# Designing a minibinder against S-adenosylmethionine decarboxylase

A histidine sits on a face of β-strands, sharing the surface with valines and phenylalanines and bordered by charged residues. This site belongs to our target, S-adenosylmethionine decarboxylase from Syntrophoarchaeum, and a 69-residue minibinder lays two helices across it.

Target sequence: MVEVLKLGDVDAAFTEGGAWGLSTSIDLHGCDPQLIRDPEMIKRYIDELCDLIDMKPFGEMEIVYFGEKNDNGGYSVVQFIETSLISAHFVDRTNNGYIDVFSCKPYDPELVAKFSKEFFRADDMRVHTLIRG

Starting binder: NRFDFSPEERRRMVAESLEQFAESELRVLRENGVSADIDELIEFVRKVYRKRMGGSSDALERFLERLRQ

The two are predicted to dock like this:
């Protein structure tokens, strides 16, 4: 089951409902292993996502790897945008990706989820949006 | 100004975002059987905060200490 808000509902929550933030969590399954194991491709995903939702990066992407390469480990990344955060955790063994997009500025969660799935060539995804406020 | 936050608000938002990142990372590591060196994760979070905000956050440091427990 997917709990993804429409952009119109997001806009209404911010303008009329008193919301101060929007969180979208995207669990990708069956990602392309060559993409999730390549820090340069992850960097490209982050840059393209920021452009897609008109969010300006605040500093450079930070990346770390924990665990065993090509096994139970994976890359994790943090990209701040002006007053918000994009983060992701990838797992080599499962080809799963766990992406979180939080922003105090409204954006289209369906667009973000679709882009993320397409970029990493995932087989399927589970998406949740949460209004803060 | 679309993102007109005070310096204090920005510091708090960055710290809280990193707290959530750290919790999510630990969940993923545990679910995949990674015996992560929690000190290494803590140092990564501290480094990221320092690079963005130029110092430390008392709230974030208390969170990281609880995480070590």
């Amino acid at each position: 089951m997917v709990e993804v808000l429409k952009l119109g509902d997001v806009d209404a929550a911010f303008t009329e409902g008193g919301a101060w933030g929007l969180s979208t969590s995207i669990d990708l399954h069956g990602c392309d292993p060559q993409l999730i194991r390549d820090p340069e491709m992850i960097k490209r995903y982050i840059d393209e996502l920021c452009d897609l939702i008109d969010m300006k990066p605040f500093g450079e992407m930070e990346i770390v790897y924990f665990g065993e390469k090509n096994d139970n480990g994976g890359y994790s990344v943090v990209q701040f945008i002006e007053t918000s955060l994009i983060s992701a955790h990838f797992v080599d063994r499962t080809n799963n990706g766990y992406i979180d997009v939080f922003s105090c500025k409204p954006y289209d969660p369906e667009l973000v989820a679709k882009f993320s799935k397409e970029f990493f060539r995932a087989d399927d995804m589970r998406v949740h949006t949460l209004i803060r406020g | 100004n679309r993102f007109d936050f005070s310096p204090e608000e920005r510091r708090r938002m960055v710290a809280e975002s990193l707290e959530q990142f750290a919790e999510s990372e630990l969940r993923v590591l545990r679910e995949n059987g990674v015996s992560a060196d929690i000190d290494e994760l803590i140092e990564f979070v501290r480094k990221v905060y320092r690079k963005r905000m130029g110092g430390s956050s008392d709230a974030l440091e208390r969170f990281l200490e609880r995480l070590r427990q």

Every structure and every effect on binding described here comes from computation, not experiment. Each design edits the parent, meaning the best binder so far, and is compared with it.

## E25S/F44Y

If we introduce E25S/F44Y, should we expect the binder to improve? No, expect a decline. In the binder's first helix, Glu25 rests on the target's Phe66 and His89 and hydrogen-bonds to Ser76 and His89. The shorter serine keeps only a bond to His89. In the second helix, Tyr44 preserves the phenylalanine's packing and adds hydrogen bonds to the target backbone at Glu62 and Ile63. The lost packing may outweigh these bonds, but either edit could be responsible.

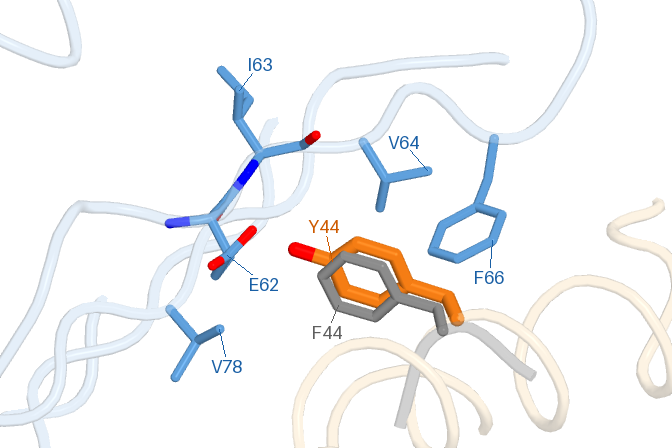
F44Y beside Glu62, Ile63 and Val64, with the old side chain gray, the new one orange and target residues blue. Only one of the repeated predictions is pictured each time, with dashes for its possible hydrogen bonds; the text counts only contacts that most of the models share.

## E25R/R52K

Relative to the parent, would E25R/R52K raise or lower predicted binding? Neither. Arg25 still lies against the target's Phe66 and His89, suggesting that reach matters more here than charge. In the second helix, Lys52 keeps contact with the target's Glu60 backbone and Phe80, but gives up the arginine's salt bridge to Glu62 at no evident net cost.

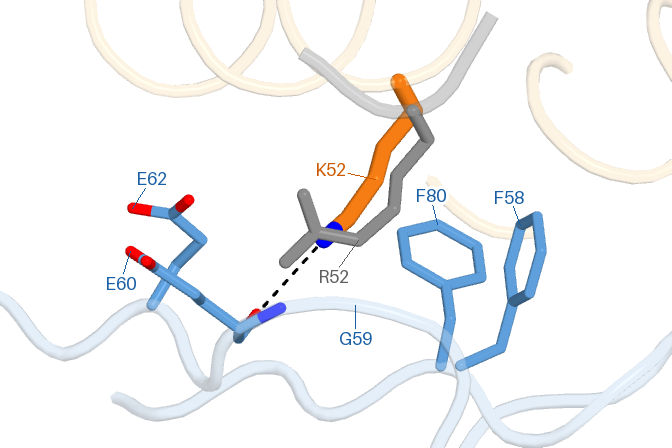
R52K with the target's Phe58, Glu60, Glu62 and Phe80.

## F3K/S17G

What does F3K/S17G do to predicted binding strength? It is essentially unchanged. Phe3, in the binder's opening loop, leans on the target's Thr83 and Lys105, whereas lysine finds no lasting partner. In the first helix, glycine loses most of Ser17's contact with the target's Leu85. Both contacts appear dispensable.

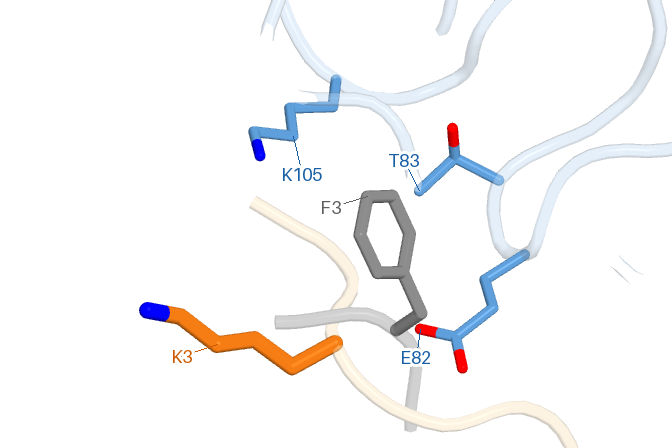
F3K near the target's Glu82, Thr83 and Lys105.

## F21L/S24E

Is F21L/S24E worth pursuing? No, it is predicted to bind worse. From the first helix, Phe21 spans the target's Ser76, Val78, Ser87 and His89, while leucine reaches only Val78. Glu24 drops the serine's hydrogen bond to His89 and brings negative charge near the target's Asp100. Reduced coverage and charge repulsion are both plausible causes.

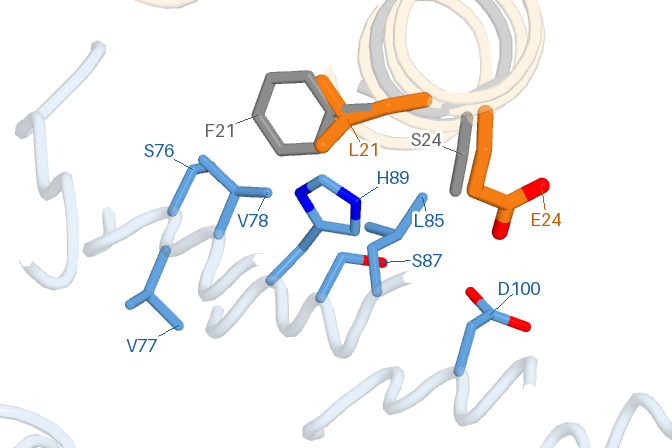
F21L/S24E with the target's Ser76, Val78, Ser87, His89 and Asp100.

## E25Y/L29M

Does E25Y/L29M make the modelled association less stable? No, it is predicted to become more stable, and this design becomes the parent. Tyr25 gives up the glutamate's side-chain hydrogen bonds but packs against the target's Phe66 and His89, bonding to the latter through backbone. A turn along the helix, Met29 leaves Leu29's contact with Phe66 and only grazes the target's Val91. The binder's Asn32 also gains a hydrogen bond to Thr94. An aromatic side chain beside two target rings is an appealing explanation, though the edits share the credit.

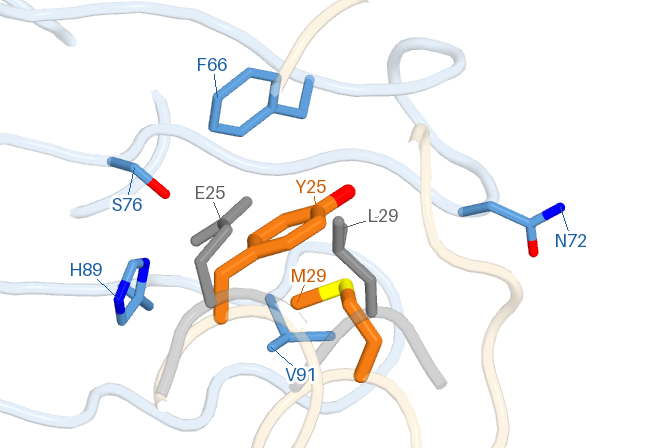
E25Y/L29M with the target's Phe66, Ser76, His89 and Val91.

## S24N/V34M

Is S24N/V34M expected to gain or lose affinity? Neither, according to the model. Ser24 now only brushes the target, and asparagine adds a hydrogen bond to its Asp100. In the loop between the helices, Met34 keeps the valine's contact with the target's Asn72 and trades Arg93 for Val91. The extra bond brings no net gain, so the parent stays.

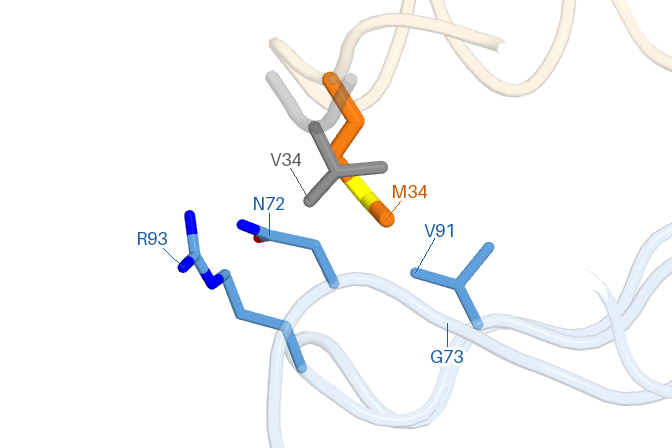
V34M near the target's Asn72, Val91 and Arg93.

## R2M/F44Q

Should we expect R2M/F44Q to improve the binder? No, expect no meaningful change. Neither arginine nor methionine at position 2, in the opening loop, holds on to the target. Gln44 retains the phenylalanine's packing on the target's Val64 and Phe66 while losing Glu62 and Val78, so a ring seems optional here.

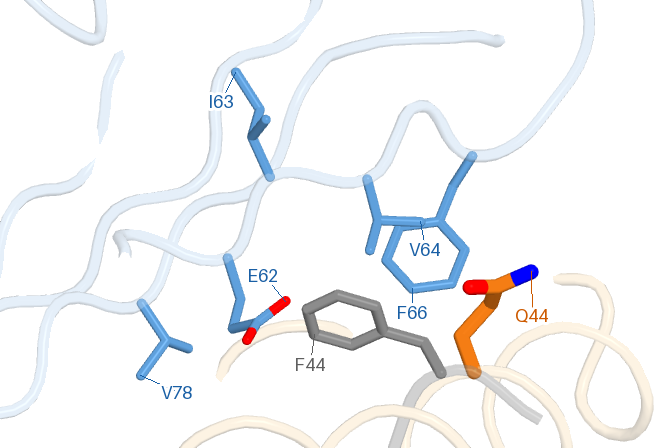
F44Q with the target's Glu62, Val64, Phe66 and Val78.

## R10N/V48I

Would R10N/V48I raise or lower predicted binding? Neither; the prediction stays about the same. Arg10, early in the first helix, has only a faint contact with the target's Glu82 in this parent, so asparagine has little to lose. In the second helix, the larger Ile48 adds the target's Val78 to the valine's contact with Glu62, without a detectable benefit.

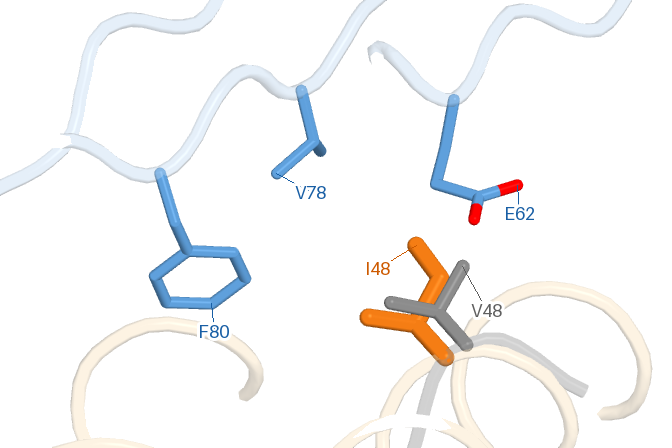
V48I with the target's Glu62, Val78 and Phe80.

## Y25F/R52S

What is the impact of Y25F/R52S? Predicted binding strength is unaffected. Phe25 reproduces the tyrosine's contacts with the target's Phe66 and His89, suggesting that the hydroxyl contributes little. Arg52 packs only on the target's Phe80 in this parent, and shortening it to serine nearly removes that contact. The binder's Val48 now meets Phe80, which may compensate.

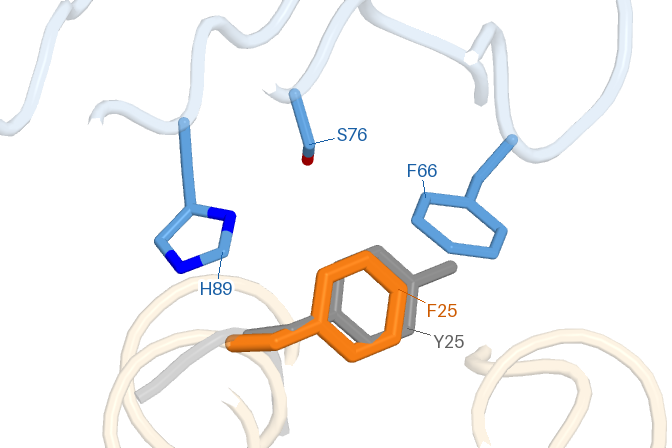
Y25F with the target's Phe66, Ser76 and His89.

## Y25F/V28N

Is Y25F/V28N worth pursuing? No, predicted binding is weaker. Phe25 again keeps the tyrosine's contacts. Val28, in the first helix, sits against the target's His89 and Tyr98, but the polar asparagine touches only Tyr98. Since Y25F is tolerated alongside R52S, suspicion falls on V28N: these target rings probably prefer a nonpolar neighbor.

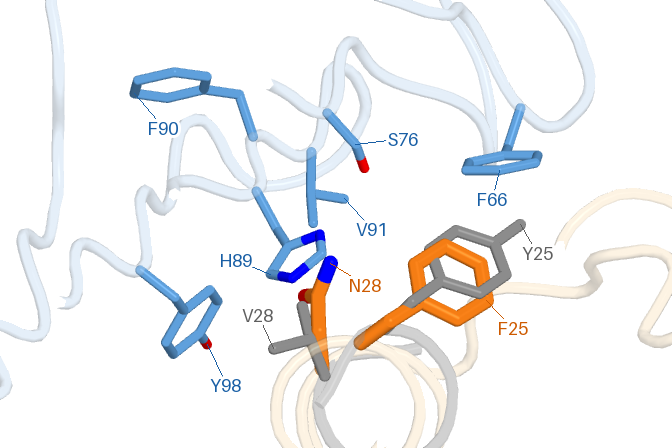
Y25F/V28N with the target's Phe66, His89 and Tyr98.

## V14I/R52F

Does V14I/R52F destabilize the modelled association? No, computed stability is about the same. In the first helix, Ile14 rests on the target's Phe80 just as valine does. Phe52 extends the arginine's contact with Phe80 to the target's Phe58 and Gly59. The chemistry looks well matched, and the contacts do not explain why no gain follows.

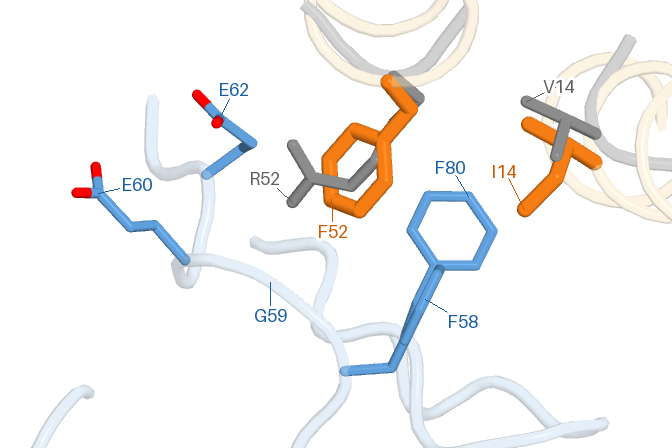
V14I/R52F with the target's Phe58, Gly59 and Phe80.

## F3Y/N32K

Is F3Y/N32K expected to gain or lose affinity? It is predicted to lose affinity. Tyr3 keeps the phenylalanine's contacts with the target's Thr83 and Cys104 and adds Lys105. The larger change is at the end of the first helix, where Asn32 hydrogen-bonds to the target's Thr94, Asn96 and Tyr98. Its compact amide can both donate and accept bonds. Lysine is longer, can only donate, and keeps just the packing on Val91, making the lost network the likelier cause.

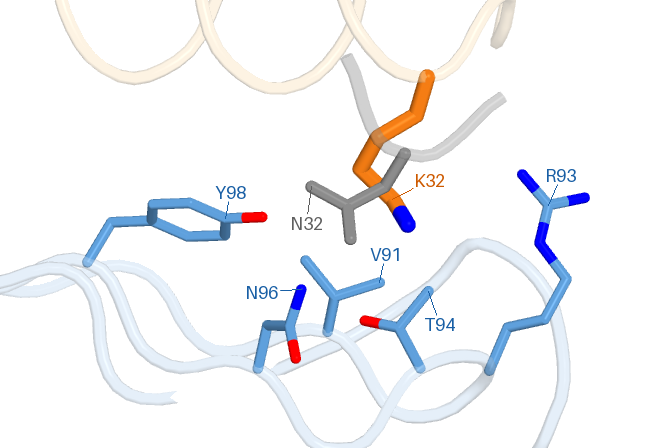
N32K with the target's Val91, Thr94, Asn96 and Tyr98.

## S17A/L18V

If we introduce S17A/L18V, should the binder improve? No, expect little change. In the first helix, Ala17 settles on the target's Leu85, which serine only skims, while the shorter Val18 loses most of the leucine's contact with the target's Phe80. A small gain and a small loss may cancel, or neither may matter much.

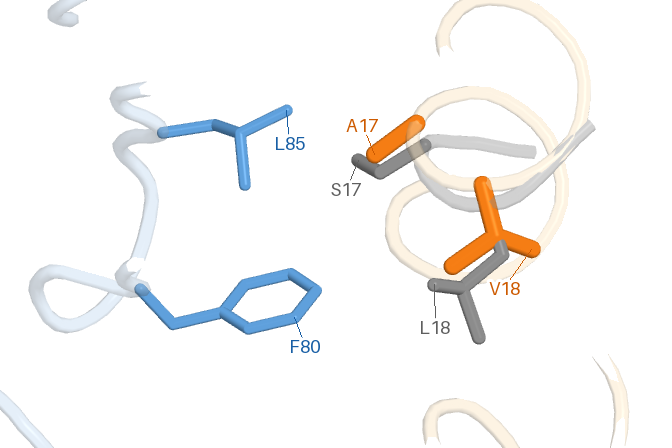
S17A/L18V beside the target's Phe80 and Leu85.

## S24G/V34E

Would S24G/V34E raise or lower predicted binding relative to the parent? Most likely neither. Gly24, like serine, makes only glancing contact with the target's His89. Glu34 keeps the valine's contacts with the target's Asn72 and Arg93 and forms a salt bridge with the latter. Such a bridge between loops may earn little, since water competes for both charges.

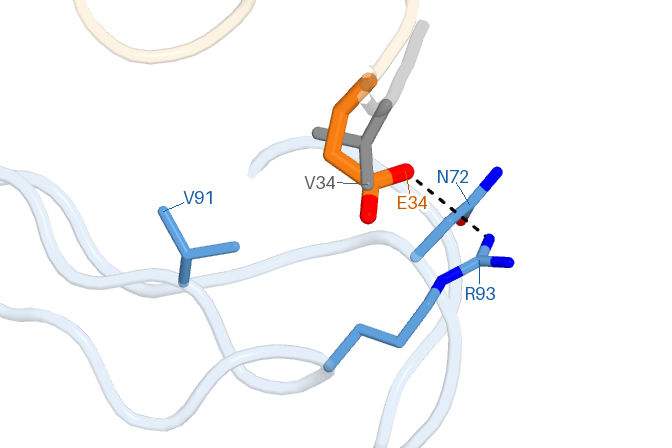
V34E near the target's Asn72, Val91 and Arg93.

## E40K/R52L

How does E40K/R52L affect computed binding strength? Predicted strength increases, and this design becomes the parent. In the second helix, Lys40 keeps the glutamate's packing on the target's Phe66 and adds a hydrogen bond to the Tyr65 backbone. Leu52 touches both Phe58 and Phe80 of the target, where arginine touches only Phe80. The binder's Met13 and Ser17 also come against Phe80, and its Phe21 against Phe66. Leucine suits this nonpolar patch, but Phe52 covers it too without a gain, so Lys40 or the closer overall fit may matter as much.

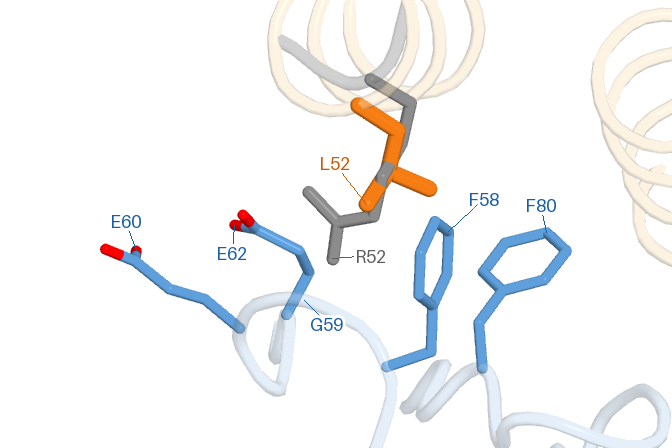
R52L with the target's Phe58, Gly59 and Phe80.

## L18K/F44Y

Is L18K/F44Y worth pursuing? No, it is predicted to bind far worse. Lys18 abandons the leucine's packing on the target's Phe80 for a salt bridge with Glu62. Tyr44 hydrogen-bonds to that same glutamate but loses the phenylalanine's packing on Glu62 and Val78. The binder's Met13, Ser17 and Phe21 shed contacts too. Since Val18 is tolerated with little Phe80 contact, the trouble may be a charge among nonpolar side chains. However, F44Y also appears in an earlier decline and may contribute.

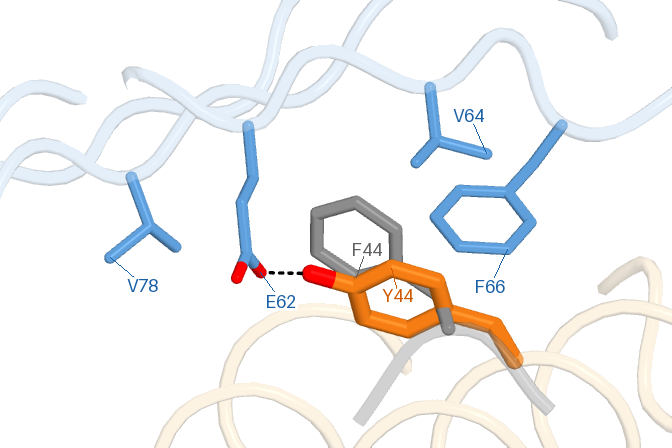
F44Y with the target's Glu62, Val64, Phe66 and Val78.

## V14I/S17G

Is V14I/S17G predicted to make the association less stable? No, modelled stability is about the same. Ile14 adds the target's Phe58 to the valine's contact with Phe80, while Gly17 loosens the serine's packing on Phe80 and Leu85. Both edits again appear tolerated, and the parent stays.

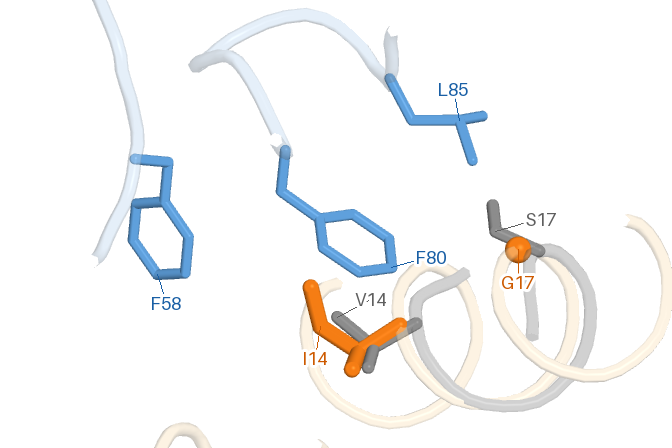
V14I/S17G with the target's Phe58, Phe80 and Leu85.

## The resulting binder

The best design carries E25Y/L29M/E40K/R52L. It is predicted to bind far better than the starting binder, and its interface is modelled with confidence.

Final binder: NRFDFSPEERRRMVAESLEQFAESYLRVMRENGVSADIDKLIEFVRKVYRKLMGGSSDALERFLERLRQ

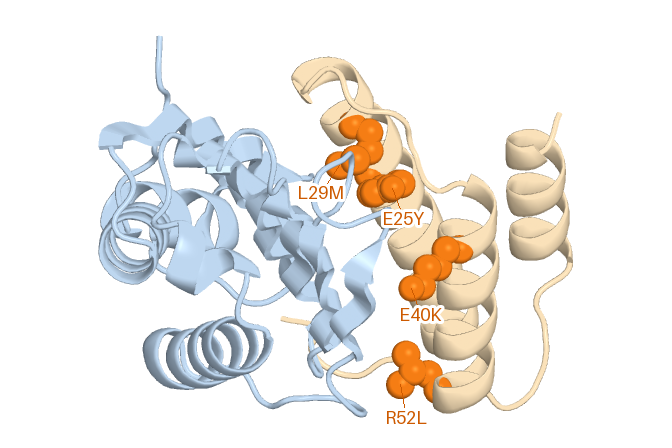
The final complex, with the target pale blue, the binder pale orange and the side chains that differ from the start as orange spheres.

## What this target wants

The predictions favor a first helix that covers the target's His89 and its neighbors: a broad ring at binder position 21, tyrosine or phenylalanine at 25, a small nonpolar side chain at 28, and asparagine at 32 to bond with the target's Thr94, Asn96 and Tyr98. Around the target's Phe58 and Phe80, they favor nonpolar side chains at binder positions 14 and 18, and leucine at 52 when paired with lysine at 40. Binder positions 2, 3, 10, 17, 34 and 48 tolerate the substitutions tried.

Because every edit comes with a partner, the warnings are inferences. The predictions discourage shrinking positions 21 or 25, placing glutamate at 24 near the target's Asp100, making 28 polar, and putting lysine at 18 or 32 or tyrosine at 44. Above all, they favor preserving the packing on the target's rings, since an added hydrogen bond or salt bridge often brings no predicted gain.